# A nanobody against UPF0235 protein HT051_01075

The target, the bacterial UPF0235 protein HT051_01075: MLAVRLTPKSSRDGVDGAELHGEETYLKARVRALPSEGAANKALEKLIAKWLRVPGSSVSVAQGGKSRLKQVKIDGDPEELASKIEALLAS

The starting nanobody: EVQLVESGGGVVQPGGSLRLSCVASRINSPVLFMAWYRQTPGNQRDWLATIDIGGSAKYADSVKGRFTVSRDNAKNTVYLQMNSLRPEDTALYYCRDALLQYWGQGTLVTVSS

The predicted pose of the binder on its target:
């Protein structure tokens, strides 16, 4: 599970890095899709799949449907995914 | 699997000090955000502090000034220095990869006279 704060109706799709805010830590992401929960969630799933170079079917919004703070499930090898995410954010 | 292992728990008298360690293994890069939590029986895990890869940390008000988080990125290890311990600090202490949301198994700290 990856915590993501999503900004819909943005000028671009992108991952903006990770942030520590209060006791919360999350990935920041933006999508052009409108904030209707189905459209924004699907756009986020596509964005994360592209960012990690994994199949789109392996990425799903598991919690936070209407909320801007989402829980995103990513299927696959946990060690590989963890290393990839940490390396992408460290660069 | 990514593995977080806490150590350094034990029994200490009130007013004493203890340093906990959390080692991350089976991951090729340093953990970007590492958090410490604690849990007493029948309660939810309470957030204590989070440290980023650069060494900046935030603390819960309940422990600010008494607890200090630090890290050694070469060892992929994060430390929790606990000073001025009180009986109410008795708990199971966990580290967590805060971004990826992995938990360690916990290390027990008992503060008792």
């Amino acid at each position: 599970m990856l915590a993501v704060r999503l900004t819909p109706k943005s000028s671009r799709d992108g991952v903006d890095g990770a942030e520590l805010h209060g006791e919360e830590t999350y990935l920041k992401a933006r999508v052009r899709a409108l904030p209707s929960e189905g459209a924004a969630n699907k756009a986020l799933e596509k964005l994360i799949a592209k960012w990690l170079r994994v199949p789109g079917s392996s990425v799903s919004v598991a919690q936070g449907g209407k909320s801007r703070l989402k829980q995103v499930k990513i299927d696959g090898d946990p060690e590989e995914l963890a290393s990839k995410i940490e390396a992408l954010l460290a660069s | 699997e990514v593995q977080l292992v806490e150590s350094g728990g034990g029994v200490v008298q009130p007013g004493g000090s203890l340093r906990l360690s959390c080692v991350a293994s089976r991951i090729n890069s340093p953990v970007l955000f590492m958090a410490w939590y604690r849990q007493t029986p029948g309660n939810q895990r309470d957030w204590l502090a989070t440290i980023d890869i650069g060494g900046s940390a935030k603390y819960a008000d309940s422990v600010k000034g008494r607890f200090t988080v630090s890290r050694d990125n070469a060892k992929n290890t994060v430390y929790l220095q606990m000073n001025s311990l009180r009986p109410e600090d008795t708990a199971l202490y966990y580290c967590r990869d805060a971004l990826l949301q992995y938990w360690g198994q916990g290390t027990l700290v008992t503060v008792s006279s």

The site spans a helix carrying target E79, A82, I85, E86 and L89, and a region of strands and loops around target L2 and A18–L27. The binder's CDR3 reaches both surfaces, with help from CDR1, CDR2 and the framework.

Numbering is sequential along each chain, not an antibody scheme, and residues belong to the binder unless marked "target". All structures and binding outcomes here are computed, not measured. Each design is compared with the parent sequence, the best so far.

## CDR1 and CDR3 beside the helix

Problem: F33 lies against target A18, E19, L20 and T25, and L100 against target A82, I85 and E86. What does F33L/L100M do?

Solution: The design is predicted to bind far worse and has no reliable pose. Both residues stay nonpolar, so shape may matter, but neither substitution can be singled out.

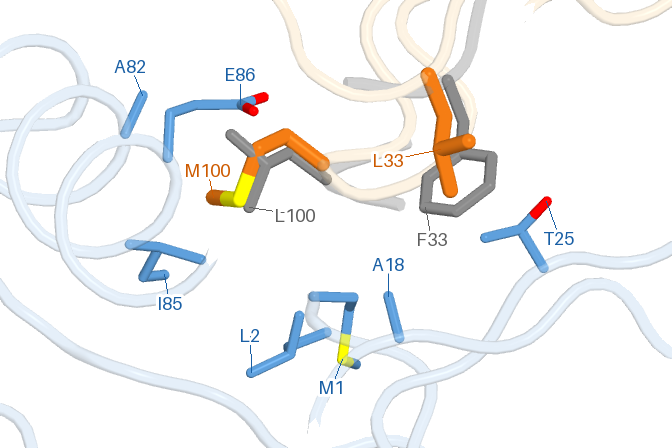
F33L/L100M near target A18, T25, A82 and I85, with old side chains gray, new ones orange and target residues blue. Throughout, dashed lines are the polar contacts of just the one model drawn; the text goes by what most predictions agree on, which may be fewer bonds.

Problem: R26 only grazes target E79. How does R26N fare?

Solution: The prediction is about level, and the parent sequence stays. N26 rests against target E79, suggesting that arginine's charge contributes little here.

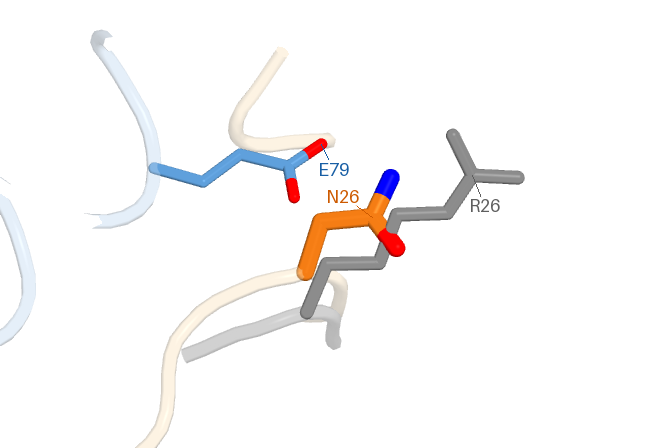
R26N beside target E79.

Problem: S29 brushes target S83, E86 and A87. What follows from S29V?

Solution: It comes out ahead in the prediction and is carried forward. V29 settles against target E86, and N28 gains a hydrogen bond to target S83. Valine's extra nonpolar surface may seat CDR1 more snugly.

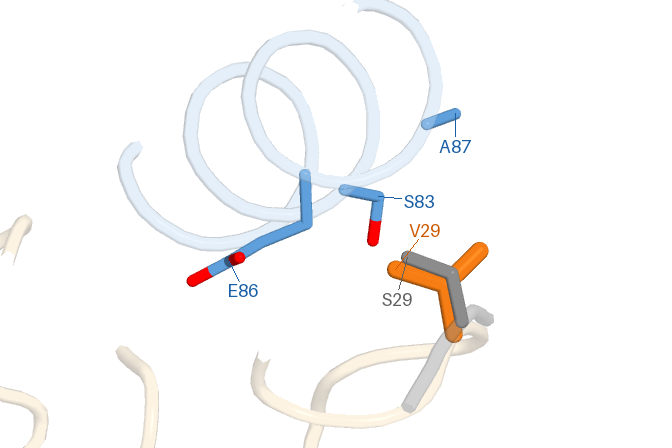
S29V with target S83, E86 and A87.

Problem: L100 meets target A82, I85 and E86. What about its isomer, in L100I?

Solution: Predicted binding is worse. I100 keeps target A82 and I85 but loses target E86, and N28's hydrogen bond disappears. Branching nearer the backbone probably suits this space less well.

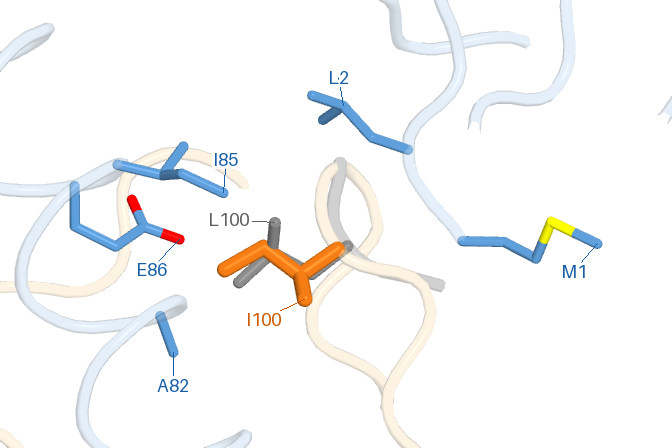
L100I among target L2, A82, I85 and E86.

## Loop flanks and target E23–T25

Problem: R26 now leans on target E79, while A98 touches target T25. How does R26V/A98Q compare?

Solution: This pair is predicted to bind better and becomes the parent sequence. The pose shifts, leaving V26 without steady target contact. Q98 hydrogen-bonds to target T25 and the backbone of target E23. An amide reaching partners that alanine cannot is a plausible reason, though the substitutions are not separated.

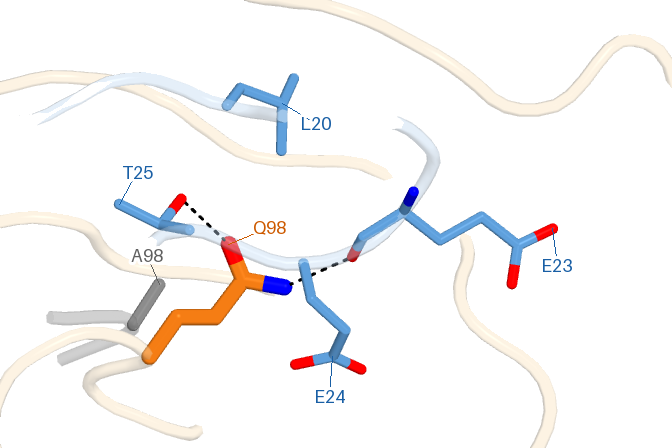
A98Q with target L20, E23, E24 and T25.

Problem: I27 skims target E79, and D97 has no lasting target contact. What happens with I27P/D97E?

Solution: The design comes out ahead in the prediction, and both substitutions are kept. Neither position gains contacts, but L100 now nestles against target L2 and I85. The effect may be indirect, through loop shape.

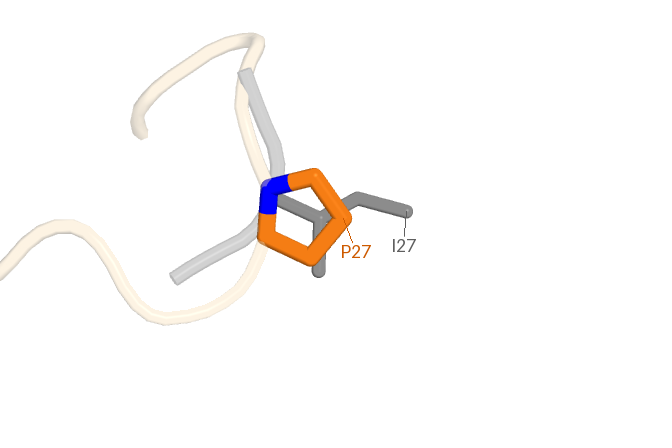
I27P, with no target residue close enough to be drawn.

Problem: R96 forms a salt bridge with target E24. What is the effect of R96K?

Solution: It falls behind in the prediction. K96 keeps the salt bridge, so the contacts do not explain the drop. Arginine's flat guanidinium group may offer better hydrogen-bond geometry.

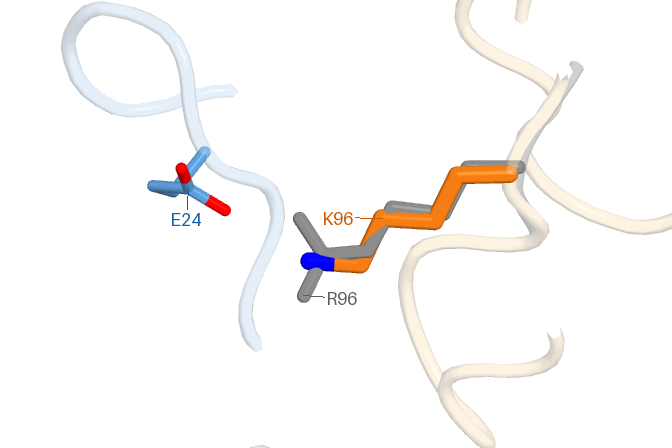
R96K opposite target E24.

## The leucines between strands and helix

Problem: L99 sits among target L2, A18, Y26 and L27, and its backbone hydrogen-bonds with that of target A3. How does L99W do?

Solution: The prediction puts it far behind, with no dependable pose. Tryptophan is probably too bulky for a space where the backbone must also stay close to the target.

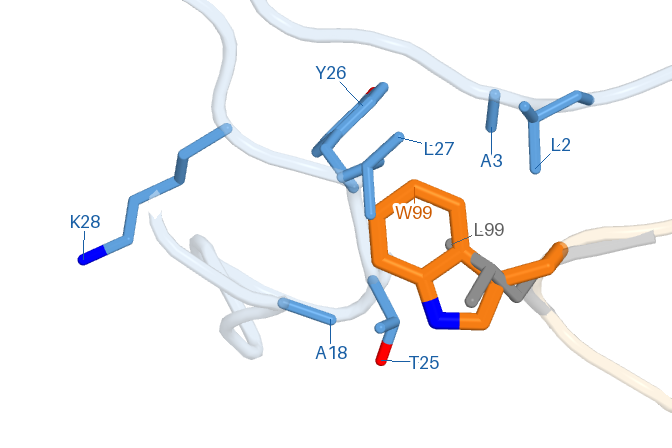
L99W laid onto the earlier design's pose, near target L2, A3, A18, Y26 and L27.

Problem: R96 pairs with target E24, and L100 contacts target L2, A82 and I85. What comes of R96H/L100F?

Solution: Binding is predicted to be much worse, and the binder's placement is uncertain. Histidine is shorter and mostly uncharged, while phenylalanine adds a rigid ring. Either could contribute.

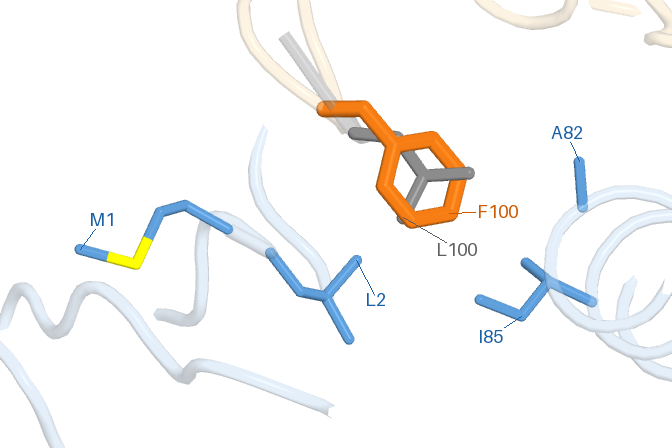
L100F with target M1, L2, A82 and I85.

Problem: L32 covers target I85 and E86, while R96 holds target E24. Where does L32D/R96P land?

Solution: It lands far behind in the prediction, without a trustworthy pose. Aspartate brings negative charge toward target E86, and proline cannot form a salt bridge and restricts the backbone. Both are plausible costs.

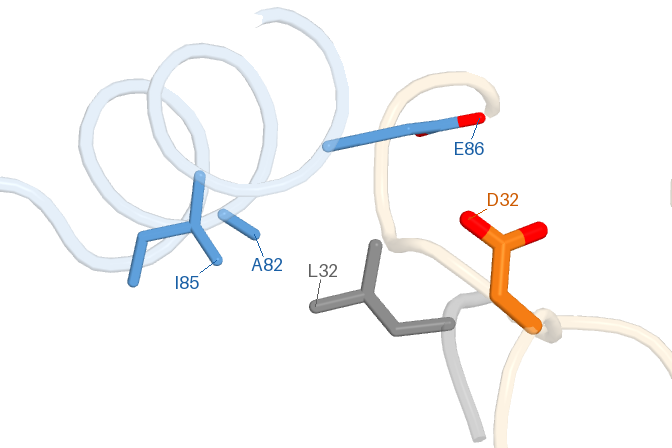
L32D facing target A82, I85 and E86.

## Along the helix face

Problem: V31 makes no steady contact with the target. What does V31K bring?

Solution: It is predicted to bind better and joins the parent sequence. K31 lies along target E86, and CDR1 rearranges, bringing P27 onto target E79 and N28 onto target A82 and S83. Positive charge may suit this acidic helix, although no salt bridge appears.

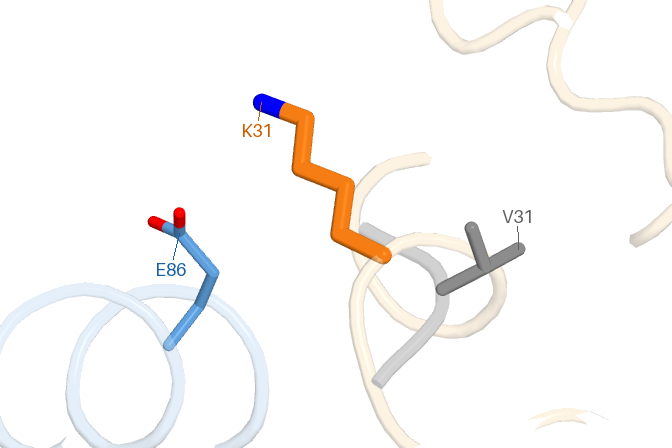
V31K beside target E86.

Problem: L100 touches target L2, A82 and I85 and shares a backbone hydrogen bond with target M1. How does L100F fare alone?

Solution: The design comes out behind in the prediction. F100 loses target A82 and the backbone bond, while L99 slips off target L2 and L27. The ring seems to displace its neighbor as well as itself.

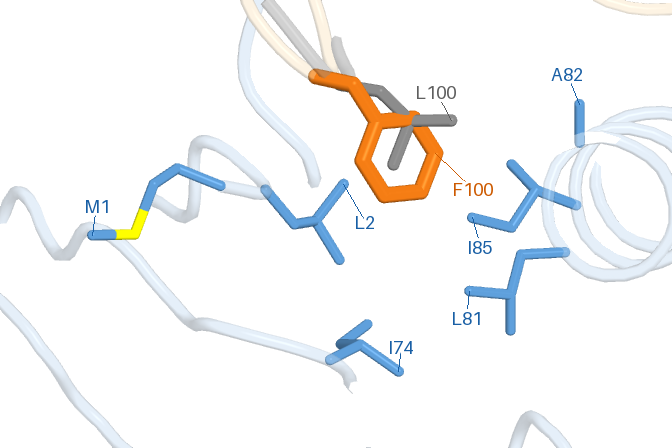
L100F among target M1, L2, A82 and I85.

Problem: P27 rests on target E79. What does the reversion P27I do?

Solution: Predicted binding worsens. I27 only brushes target A82 and E86, and N28 exchanges target A82 and S83 for hydrogen bonds to target E86. This isolates a benefit of proline in the present sequence, probably from constraining CDR1.

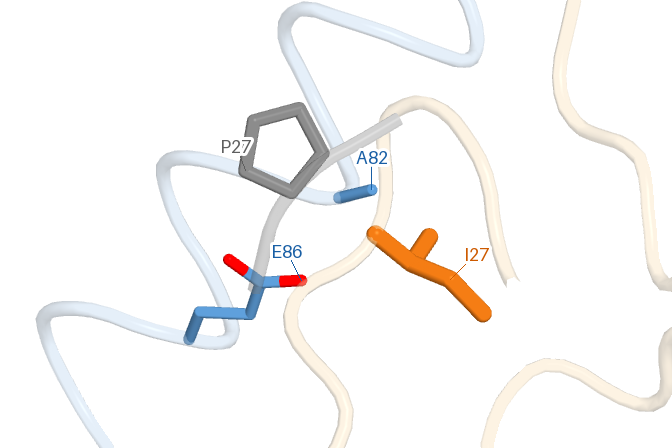
P27I near target A82 and E86, with the old binder laid onto the new pose.

Problem: N28 hydrogen-bonds to the backbone of target E79 and touches target A82 and S83. F33 contacts target A18 and T25. What about N28H/F33S?

Solution: The prediction is roughly a tie, so the parent sequence stands. H28 stays on the helix and hydrogen-bonds to target E86, while S33 hydrogen-bonds to target T25. A ring at 33 appears dispensable here, though a gain and a loss could be cancelling.

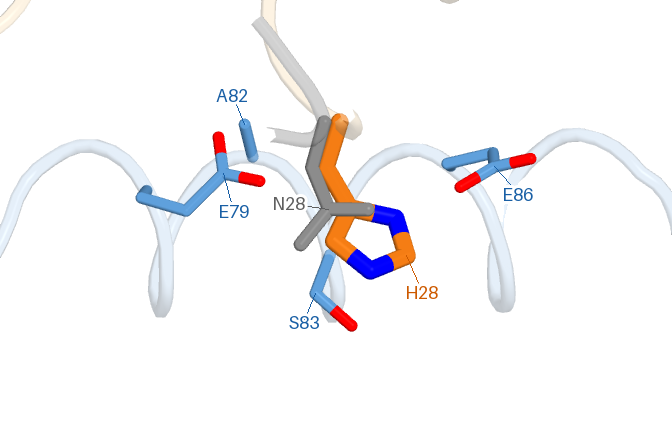
N28H with target E79, A82, S83 and E86.

Problem: I53 in CDR2 leans on target L89, and R96 bridges to target E24. How does I53D/R96N compare?

Solution: It is predicted to bind worse. D53 scarcely reaches target L89, N96 has no steady contact, and Y37 loses its hydrogen bond to target E24. Weaker nonpolar contact and the missing salt bridge may both matter.

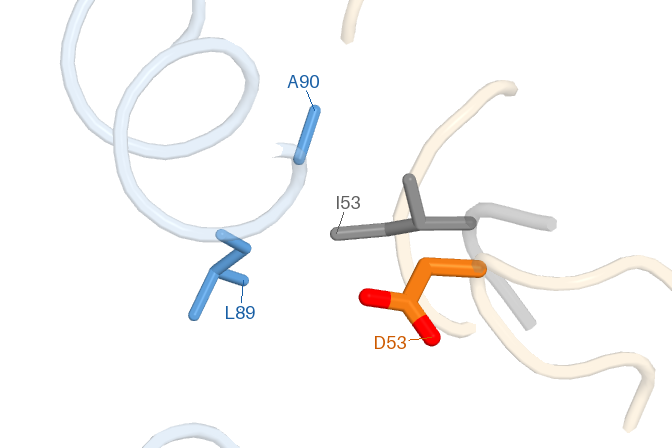
I53D near target L89 and A90.

Problem: L100 occupies the space between target L2, A82 and I85. What follows from L100R?

Solution: The design comes out far behind in the prediction. R100 hydrogen-bonds to the backbone of target M1 but loses target A82, and Q101 gives up its own bond to target M1. A long, charged side chain likely fits these nonpolar surroundings poorly.

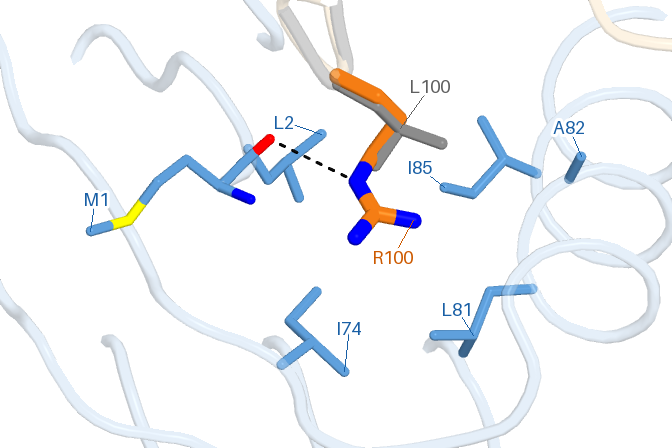
L100R among target M1, L2, A82 and I85.

Problem: L32 lies across target A82, I85 and E86. What is the result of L32R?

Solution: It is predicted to bind far worse. R32 gains a salt bridge with target E86 and a hydrogen bond to the backbone of target L89, but leaves target A82 and I85. The polar gains apparently cannot replace leucine's nonpolar fit.

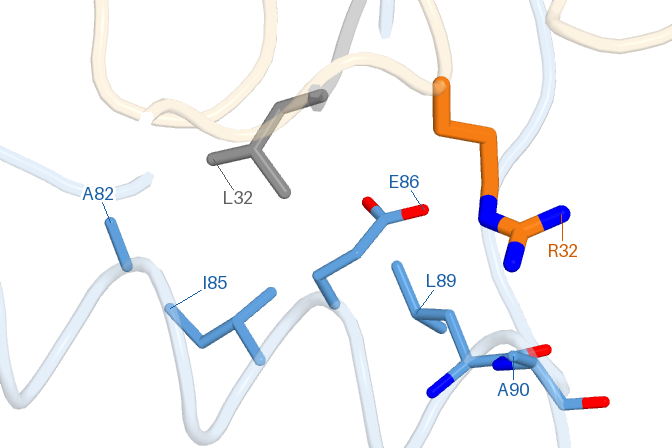
L32R with target A82, I85, E86 and L89.

## The whole interface

The best design carries R26V/I27P/S29V/V31K/D97E/A98Q. It is predicted to bind far better than the start, with a confidently modelled interface.

Its sequence: EVQLVESGGGVVQPGGSLRLSCVASVPNVPKLFMAWYRQTPGNQRDWLATIDIGGSAKYADSVKGRFTVSRDNAKNTVYLQMNSLRPEDTALYYCREQLLQYWGQGTLVTVSS

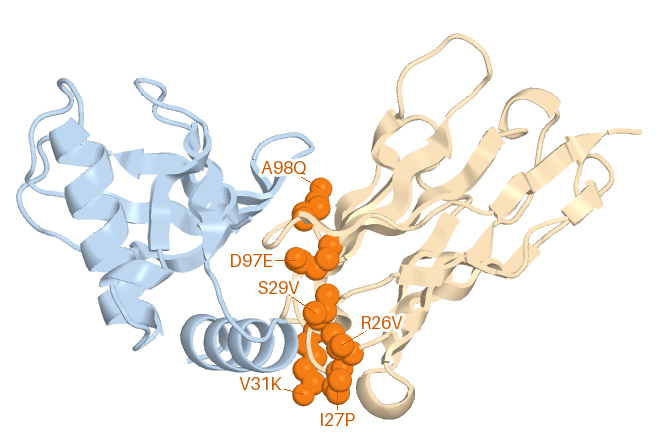
The final complex, with the target pale blue, the binder pale orange and side chains that differ from the start as orange spheres.

The predictions favor a nonpolar center of leucine-sized side chains: L99 among target L2, A18, Y26 and L27, and L100 and L32 against target A82 and I85. Backbone hydrogen bonds from L99 and L100 to target A3 and M1 accompany this fit, as do Q101's bonds to target M1 and Q71.

Around that center, they favor arginine at 96 for target E24, with lysine a poorer substitute. Glutamine at 98 suits target E23 and T25, though it is tested only in a pair. Along the helix, proline at 27, valine at 29 and lysine at 31 each help in the prediction, while positions 26, 28 and 33 seem more tolerant.

The predictions disfavor large rings at 99 or 100, isoleucine at 100, and charge at 32 or 100. Near target E86, positive charge is favored at 31, where it displaces no steady contact of the old side chain, but not at 32, where it costs nonpolar contact with the helix.